# Minibinder mutants against an Oxynema NUDIX domain-containing protein

The target was a NUDIX domain-containing protein from Oxynema.

Target sequence: MNSPQNPASAFPTDPRRREVAIAILQAGDRYLLQLRDNIPGIVYPGYWGLFGGHLEAGESPDEAIARELVEEIGYSPPKLVKFGAFEAPTVVRHVYHGELDVPLDRLQLLEGWDMGLWSAPQIRQGDRYSEKAGEIRPLGRPHQQILLAFIDRHP

Starting binder sequence: MEEREKRARLAERIFELTDEQRKYNFRANLNLILRAIERYRRGKIDRESFLPRVFRAIRMLLLLYSAYIFKKKGIPSSSFVSFVRFFF

Computed backbone of the complex, before any changes:
């Protein structure tokens, strides 16, 4: 049984919910996050968040996260472990965890505005300066909550 | 407009990769294609799912190889970006 579930949520499930796969990518005591492009019409434009994306038709969450990481940073950790599925009224987020086994300079941001390593205190604070944006940008709350759930269970 | 801007940015980023990063990325995309082919042959995914993921990965293989060739010949980043905008 994959944990954690979010049983405190009373949101009704929509059978047409979007499904996404996202990854908590860890390097030591820090976590690699992506700054989303600041484009009108997308969800959380210009917000920091976890790498990942929508499942394609016929794609399992395992397949989606490996594909998304290759597309977004040209790299997928050799071991990705399912942390859990976080359900909300319009989206199901399949969350994976993986250790980065290459130095950050071996990764290249292929999609998105910026990327960076965040400490747990920065994740709790919920915002961080982006060199590419030239300003402080917020961390999306759903991804912040998922990150903190992981961190609190893996001290 | 946004699609062309994303292609140009991707081209710039691919051109900046080291030879080691390009080789790794090439292998990773090749593996995505091979897995998609096997799943399609075994009836695990249909054509609607198969074709977009294969075409996307093949496009990446072509971009990576082209960037390798352009860099090897000393052709500047701006020329590679123009090439990608025109042909991809």
């Amino acid at each position: 049984m994959n944990s954690p579930q979010n049983p405190a949520s009373a949101f009704p499930t929509d059978p047409r919910r979007r499904e996404v796969a996202i990854a908590i990518l860890q390097a030591g005591d820090r976590y690699l996050l992506q700054l989303r492009d600041n484009i009108p019409g997308i969800v959380y434009p210009g917000y920091w968040g976890l790498f990942g994306g929508h499942l394609e038709a016929g794609e399992s969450p395992d397949e989606a996260i490996a594909r998304e990481l290759v597309e977004e940073i040209g790299y997928s950790p050799p071991k990705l472990v399912k942390f859990g599925a976080f359900e909300a009224p319009t989206v199901v987020r399949h969350v994976y965890h993986g250790e980065l086994d290459v130095p950050l300079d071996r990764l290249q941001l292929l999609e998105g505005w910026d990327m960076g390593l965040w400490s747990a205190p920065q994740i709790r604070q919920g915002d961080r300066y982006s060199e590419k944006a030239g300003e402080i940008r917020p961390l999306g709350r759903p991804h912040q909550q998922i990150l903190l759930a992981f961190i609190d269970r893996h001290p | 407009m946004e699609e062309r801007e994303k292609r140009a940015r991707l081209a710039e980023r691919i051109f900046e990769l080291t030879d080691e990063q390009r080789k790794y990325n090439f292998r990773a995309n090749l593996n995505l294609i091979l897995r998609a082919i096997e799943r399609y042959r075994r009836g695990k995914i249909d054509r609607e799912s198969f074709l977009p993921r294969v075409f996307r990965a093949i496009r990446m293989l072509l971009l990576l190889y082209s960037a390798y060739i352009f860099k090897k010949k000393g052709i500047p980043s701006s020329s590679f970006v123009s090439f990608v905008r025109f042909f991809f």

All structures and effects on binding described here were computational predictions, and none was measured.

1. The binder mutation p.Ala36Met replaced a helix 2 alanine that had no steady target contact. It strengthened the predicted interaction and was kept. Met36 made no steady contact either, but binder Arg53 gained a salt bridge to target Glu59, so the benefit may have been indirect.

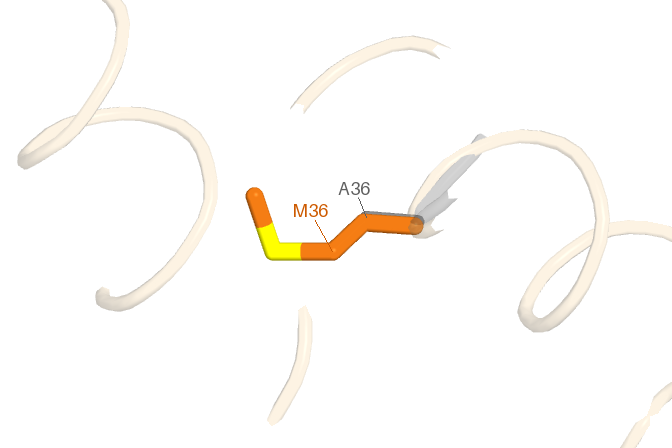
The p.Ala36Met site, with the old side chain gray and the new one orange; target residues, blue in close-ups, were too distant to draw. Only one of the repeated predictions is pictured each time, with dashes for its possible hydrogen bonds; the text counts only contacts that most of the models share.

2. In helix 3, p.Pro52Arg replaced a proline with no lasting target contact. Modelled binding declined against the best design so far, and Pro52 stayed. The arginine only grazed target Ala57. Binder Arg53 gained a salt bridge to target Glu63, while binder Arg39 lost its hydrogen bond to the target Gly58 backbone, possibly a poor trade in this background.

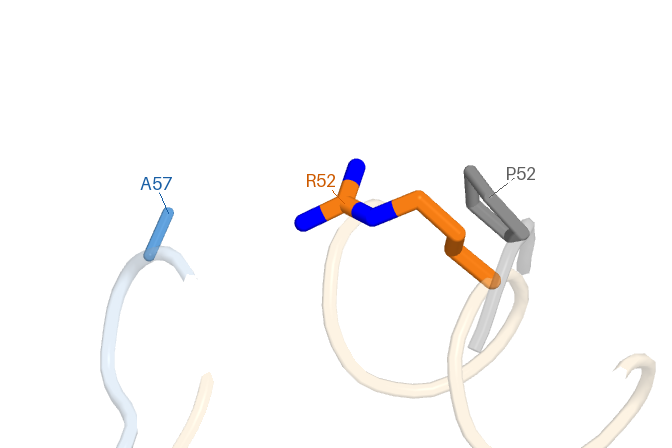
The p.Pro52Arg site with target Ala57.

3. The mutation p.Arg39Lys changed a helix 2 arginine that lay against target Glu63, formed a salt bridge with it and hydrogen-bonded to the target Gly58 backbone. Per the model, affinity probably did not change, and Arg39 stayed. Lysine preserved both polar interactions, suggesting that either positive side chain could serve.

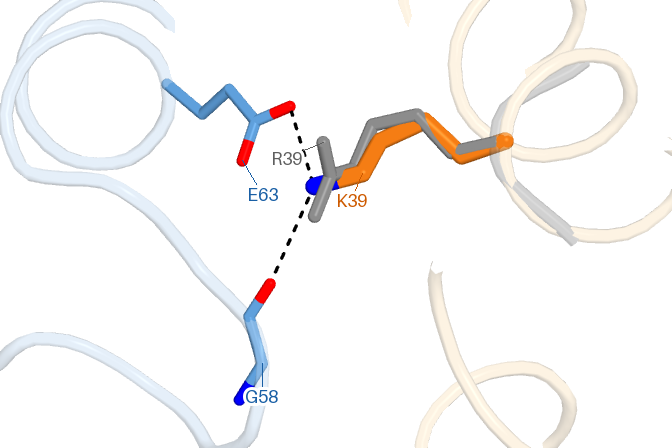
The p.Arg39Lys site with target Gly58 and Glu63.

4. In helix 3, p.Arg53Thr removed an arginine that formed salt bridges with target Glu56 and Glu59 and hydrogen-bonded to the target Ala57 backbone. The predicted interaction weakened, and the mutant was dropped. Threonine only brushed Glu56, and binder Leu32 lost contact with target Val70. This acidic loop probably needed a long, positive partner.

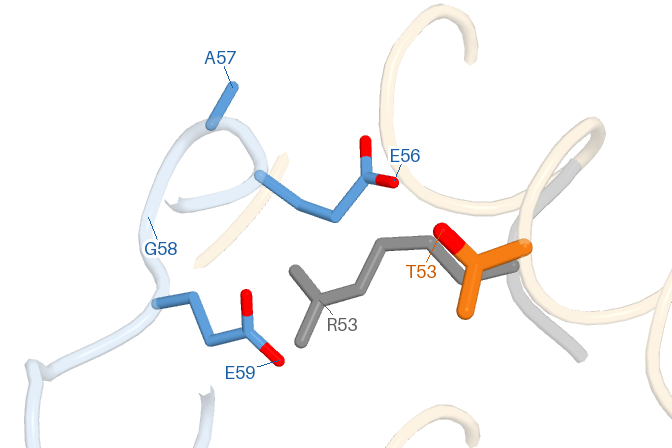
The p.Arg53Thr site with target Glu56, Ala57, Gly58 and Glu59.

5. In helix 2, p.Gln21Tyr replaced a glutamine that hydrogen-bonded to the backbones of target Asp105 and Arg106 and rested against target Gln108. The result was a decline in computed binding, so Gln21 stayed. Tyrosine leaned on Arg106 and kept that hydrogen bond but lost the other contacts. The slimmer amide probably fitted this stretch better.

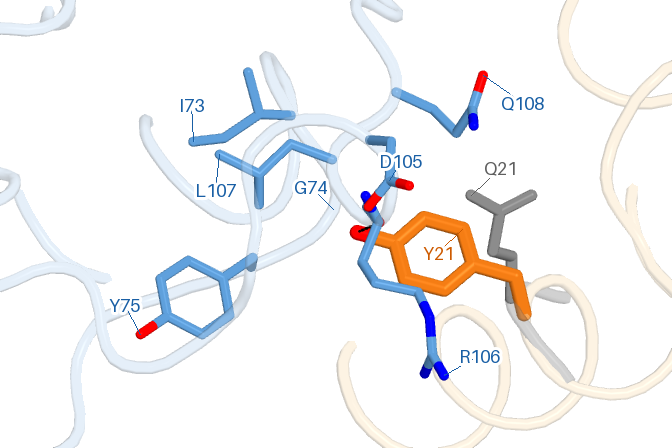
The p.Gln21Tyr site with target residues including Asp105, Arg106 and Gln108.

6. The mutation p.Leu32Met altered a helix 2 leucine seated against target Arg67 and Val70. The model indicated lower affinity, and the mutant was set aside. Methionine touched only Arg67, suggesting that the nonpolar contact with Val70 mattered.

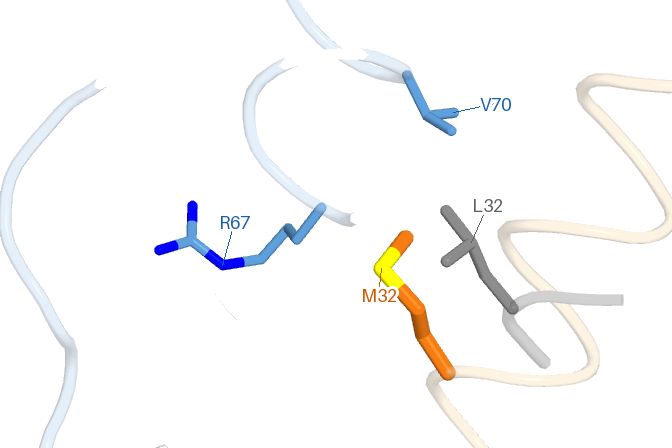
The p.Leu32Met site with target Arg67 and Val70.

7. At the same position, p.Leu32Ile exchanged the leucine spanning target Arg67 and Val70 for its isomer. This weakened the predicted interaction, and Leu32 stayed. Isoleucine held Val70 but lost Arg67, the reverse of methionine. Hydrophobicity alone was apparently insufficient, since only leucine's shape reached both.

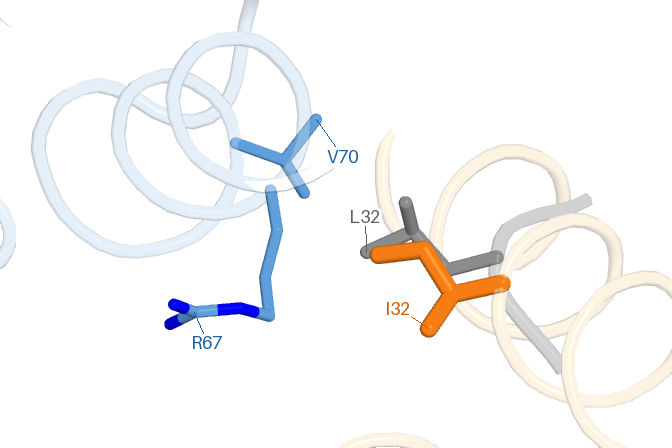
The p.Leu32Ile site with target Arg67 and Val70.

8. In helix 2, p.Tyr24Gln removed a ring that rested against target Tyr75. Modelled binding improved, and this became the best design so far. Gln24 hydrogen-bonded to the target Arg106 backbone. That bond may have outweighed the accompanying losses: binder Arg39's hydrogen bond to target Gly58 and binder Arg53's salt bridge to target Glu56.

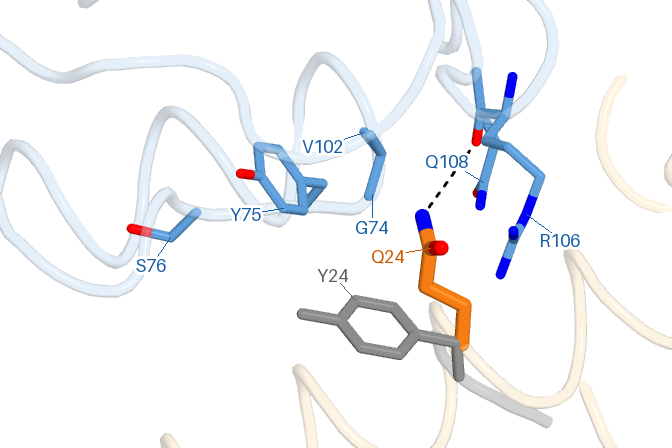
The p.Tyr24Gln site with target residues including Tyr75 and Arg106.

9. In helix 3, p.Arg56Asp reversed the charge of an arginine that formed salt bridges with target Glu56 and Glu71 while lying near the like-charged target Arg67. Predicted affinity fell sharply, and Arg56 stayed. The model could not place the binder with confidence, so new contacts could not be assigned. Aspartate probably turned attraction to the glutamates into repulsion.

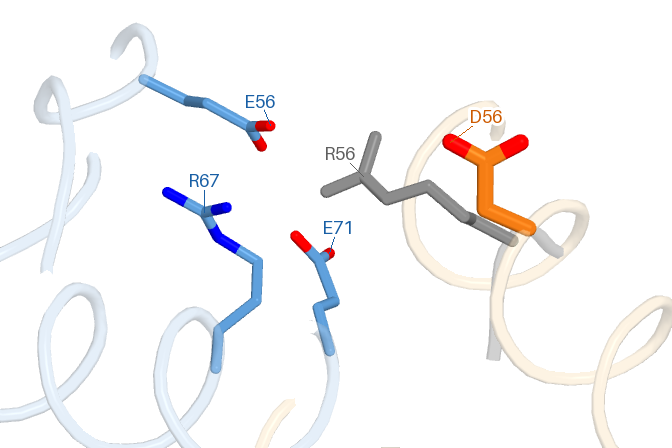
The p.Arg56Asp site with target Glu56, Arg67 and Glu71.

10. The mutation p.Asn29His enlarged a helix 2 residue that only skimmed target Val70. It weakened the computed interaction and was dropped. Histidine settled against Val70 and binder Arg53 regained its salt bridge to target Glu56, but binder Gln21 lost a backbone hydrogen bond to target Gln108. These mixed changes did not clearly explain the result.

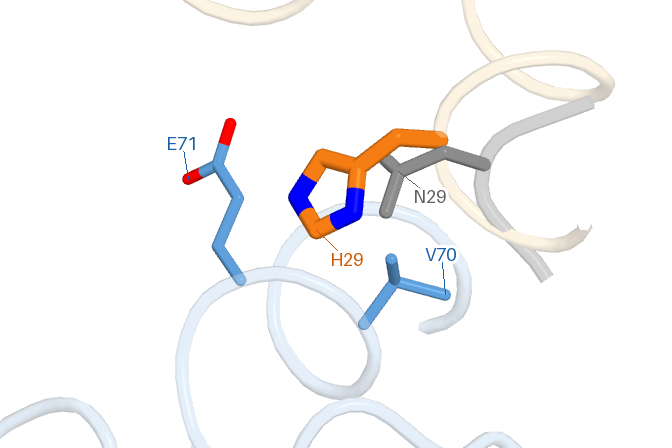
The p.Asn29His site with target Val70 and Glu71.

11. In helix 2, p.Arg35Tyr replaced an arginine with no stable target contact. It brought an improvement in predicted binding and was carried forward. Tyr35 and binder Ile45 both came to rest against target Glu63, while binder Gln21 gained contact with target Arg106 and a hydrogen bond to the target Leu107 backbone. The ring's broad surface may have helped seat helix 2.

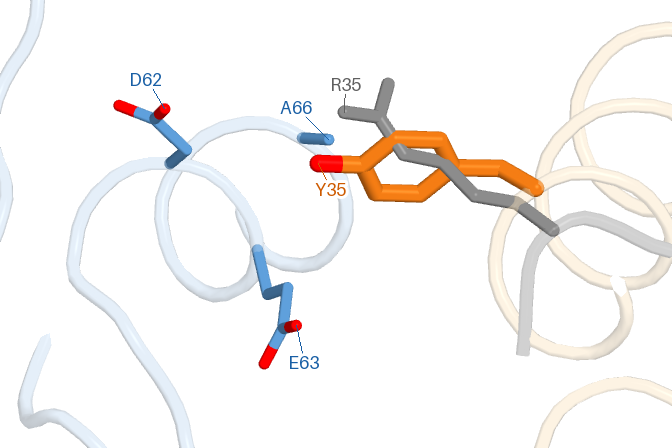
The p.Arg35Tyr site with target Asp62, Glu63 and Ala66.

12. The mutation p.Ile75Lys put a charge at a binder loop position with no steady target contact. Per the model, affinity probably matched that of the best design so far, and Ile75 stayed. Lysine also found no partner, consistent with a position outside the interface.

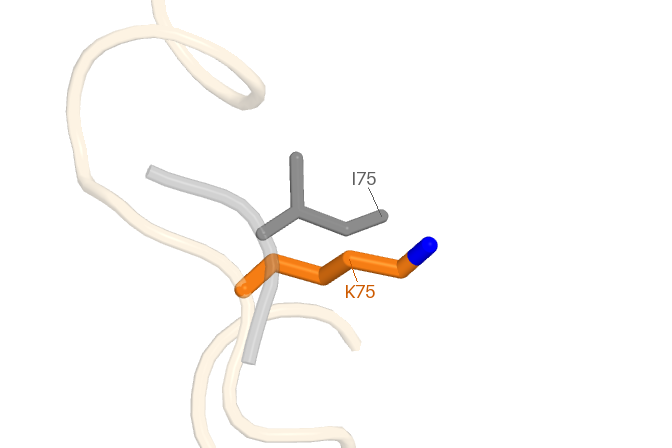
The p.Ile75Lys site, with no target residue close enough to draw.

13. In the loop after helix 1, p.Leu17Val shortened a leucine that touched target Gln108. It left the predicted interaction about the same and was not kept. Valine still reached Gln108, so the extra length seemed unnecessary.

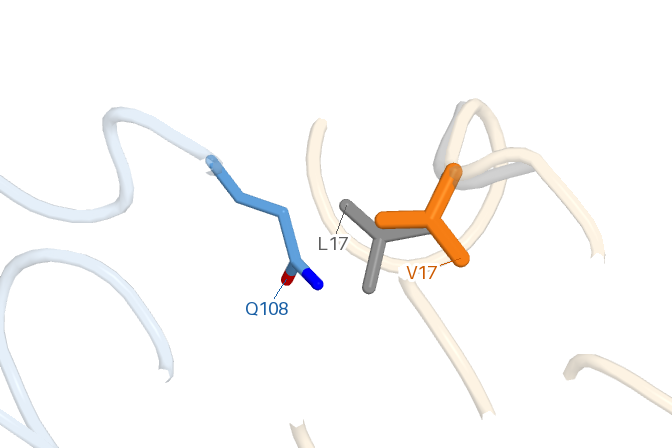
The p.Leu17Val site with target Gln108.

14. The mutation p.Pro52Arg recurred, now alongside binder Gln24 and Tyr35, with the proline still lacking steady target contact. There was no clear shift in modelled binding, and Pro52 stayed. Arginine lightly touched target Glu56 and Ala57. Binder Arg53 traded its salt bridge with target Glu59 for a hydrogen bond to the target Gly58 backbone, and binder Ser49 lost its bond to the Ala57 backbone. The earlier penalty apparently depended on the background.

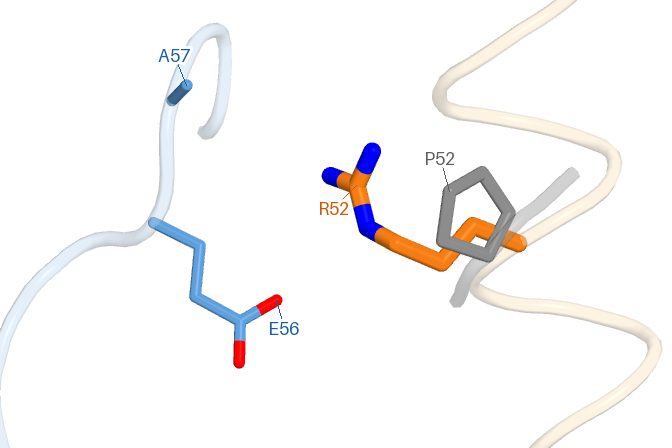
The p.Pro52Arg site with target Glu56 and Ala57.

15. In the loop before helix 3, p.Asp46Ser removed an aspartate with no lasting target contact. Predicted affinity was essentially unaltered, and Asp46 stayed. Serine did not engage the target either, suggesting that this charge mattered little.

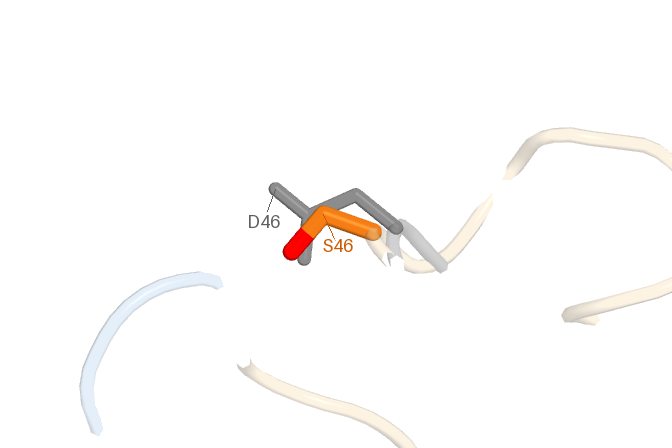
The p.Asp46Ser site, with no target residue close enough to draw.

The best design overall was mutant 11, carrying p.Tyr24Gln/p.Arg35Tyr/p.Ala36Met. Its interface was modelled with confidence, and its predicted binding was far better than that of the starting design.

Final binder sequence: MEEREKRARLAERIFELTDEQRKQNFRANLNLILYMIERYRRGKIDRESFLPRVFRAIRMLLLLYSAYIFKKKGIPSSSFVSFVRFFF

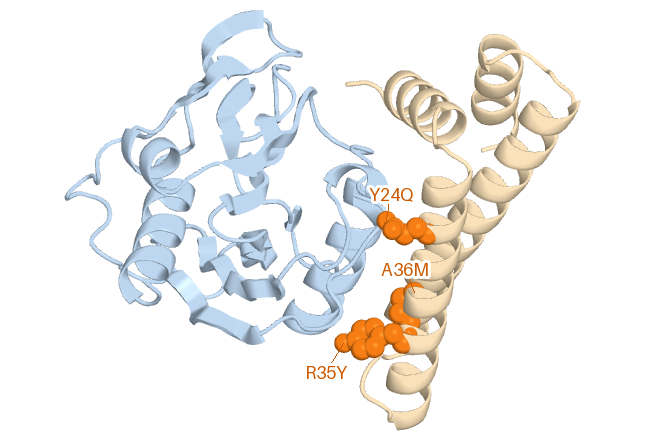
The final complex, with the target pale blue, the binder pale orange and the p.Tyr24Gln/p.Arg35Tyr/p.Ala36Met side chains as orange spheres.

Overall, the predictions favored long, positive binder side chains facing the target's glutamates: Arg56 at Glu56 and Glu71, Arg53 at Glu59 and Glu63, and arginine or lysine in position 39 at Glu63. Along the target helix, they favored binder Leu32 against Ala66, Arg67 and Val70, and binder Tyr35 against Glu63. The target backbone from Asp105 to Leu107 suited hydrogen-bonding glutamines at binder positions 21 and 24. Binder Met36 was favored without a direct contact. Binder Arg9, Leu10 and Arg13 also met the target but were never varied.

The changes to avoid, according to the predictions, were a negative charge at binder position 56 above all, then a short neutral residue at 53, tyrosine at 21 or 24, histidine at 29, and methionine or isoleucine at 32.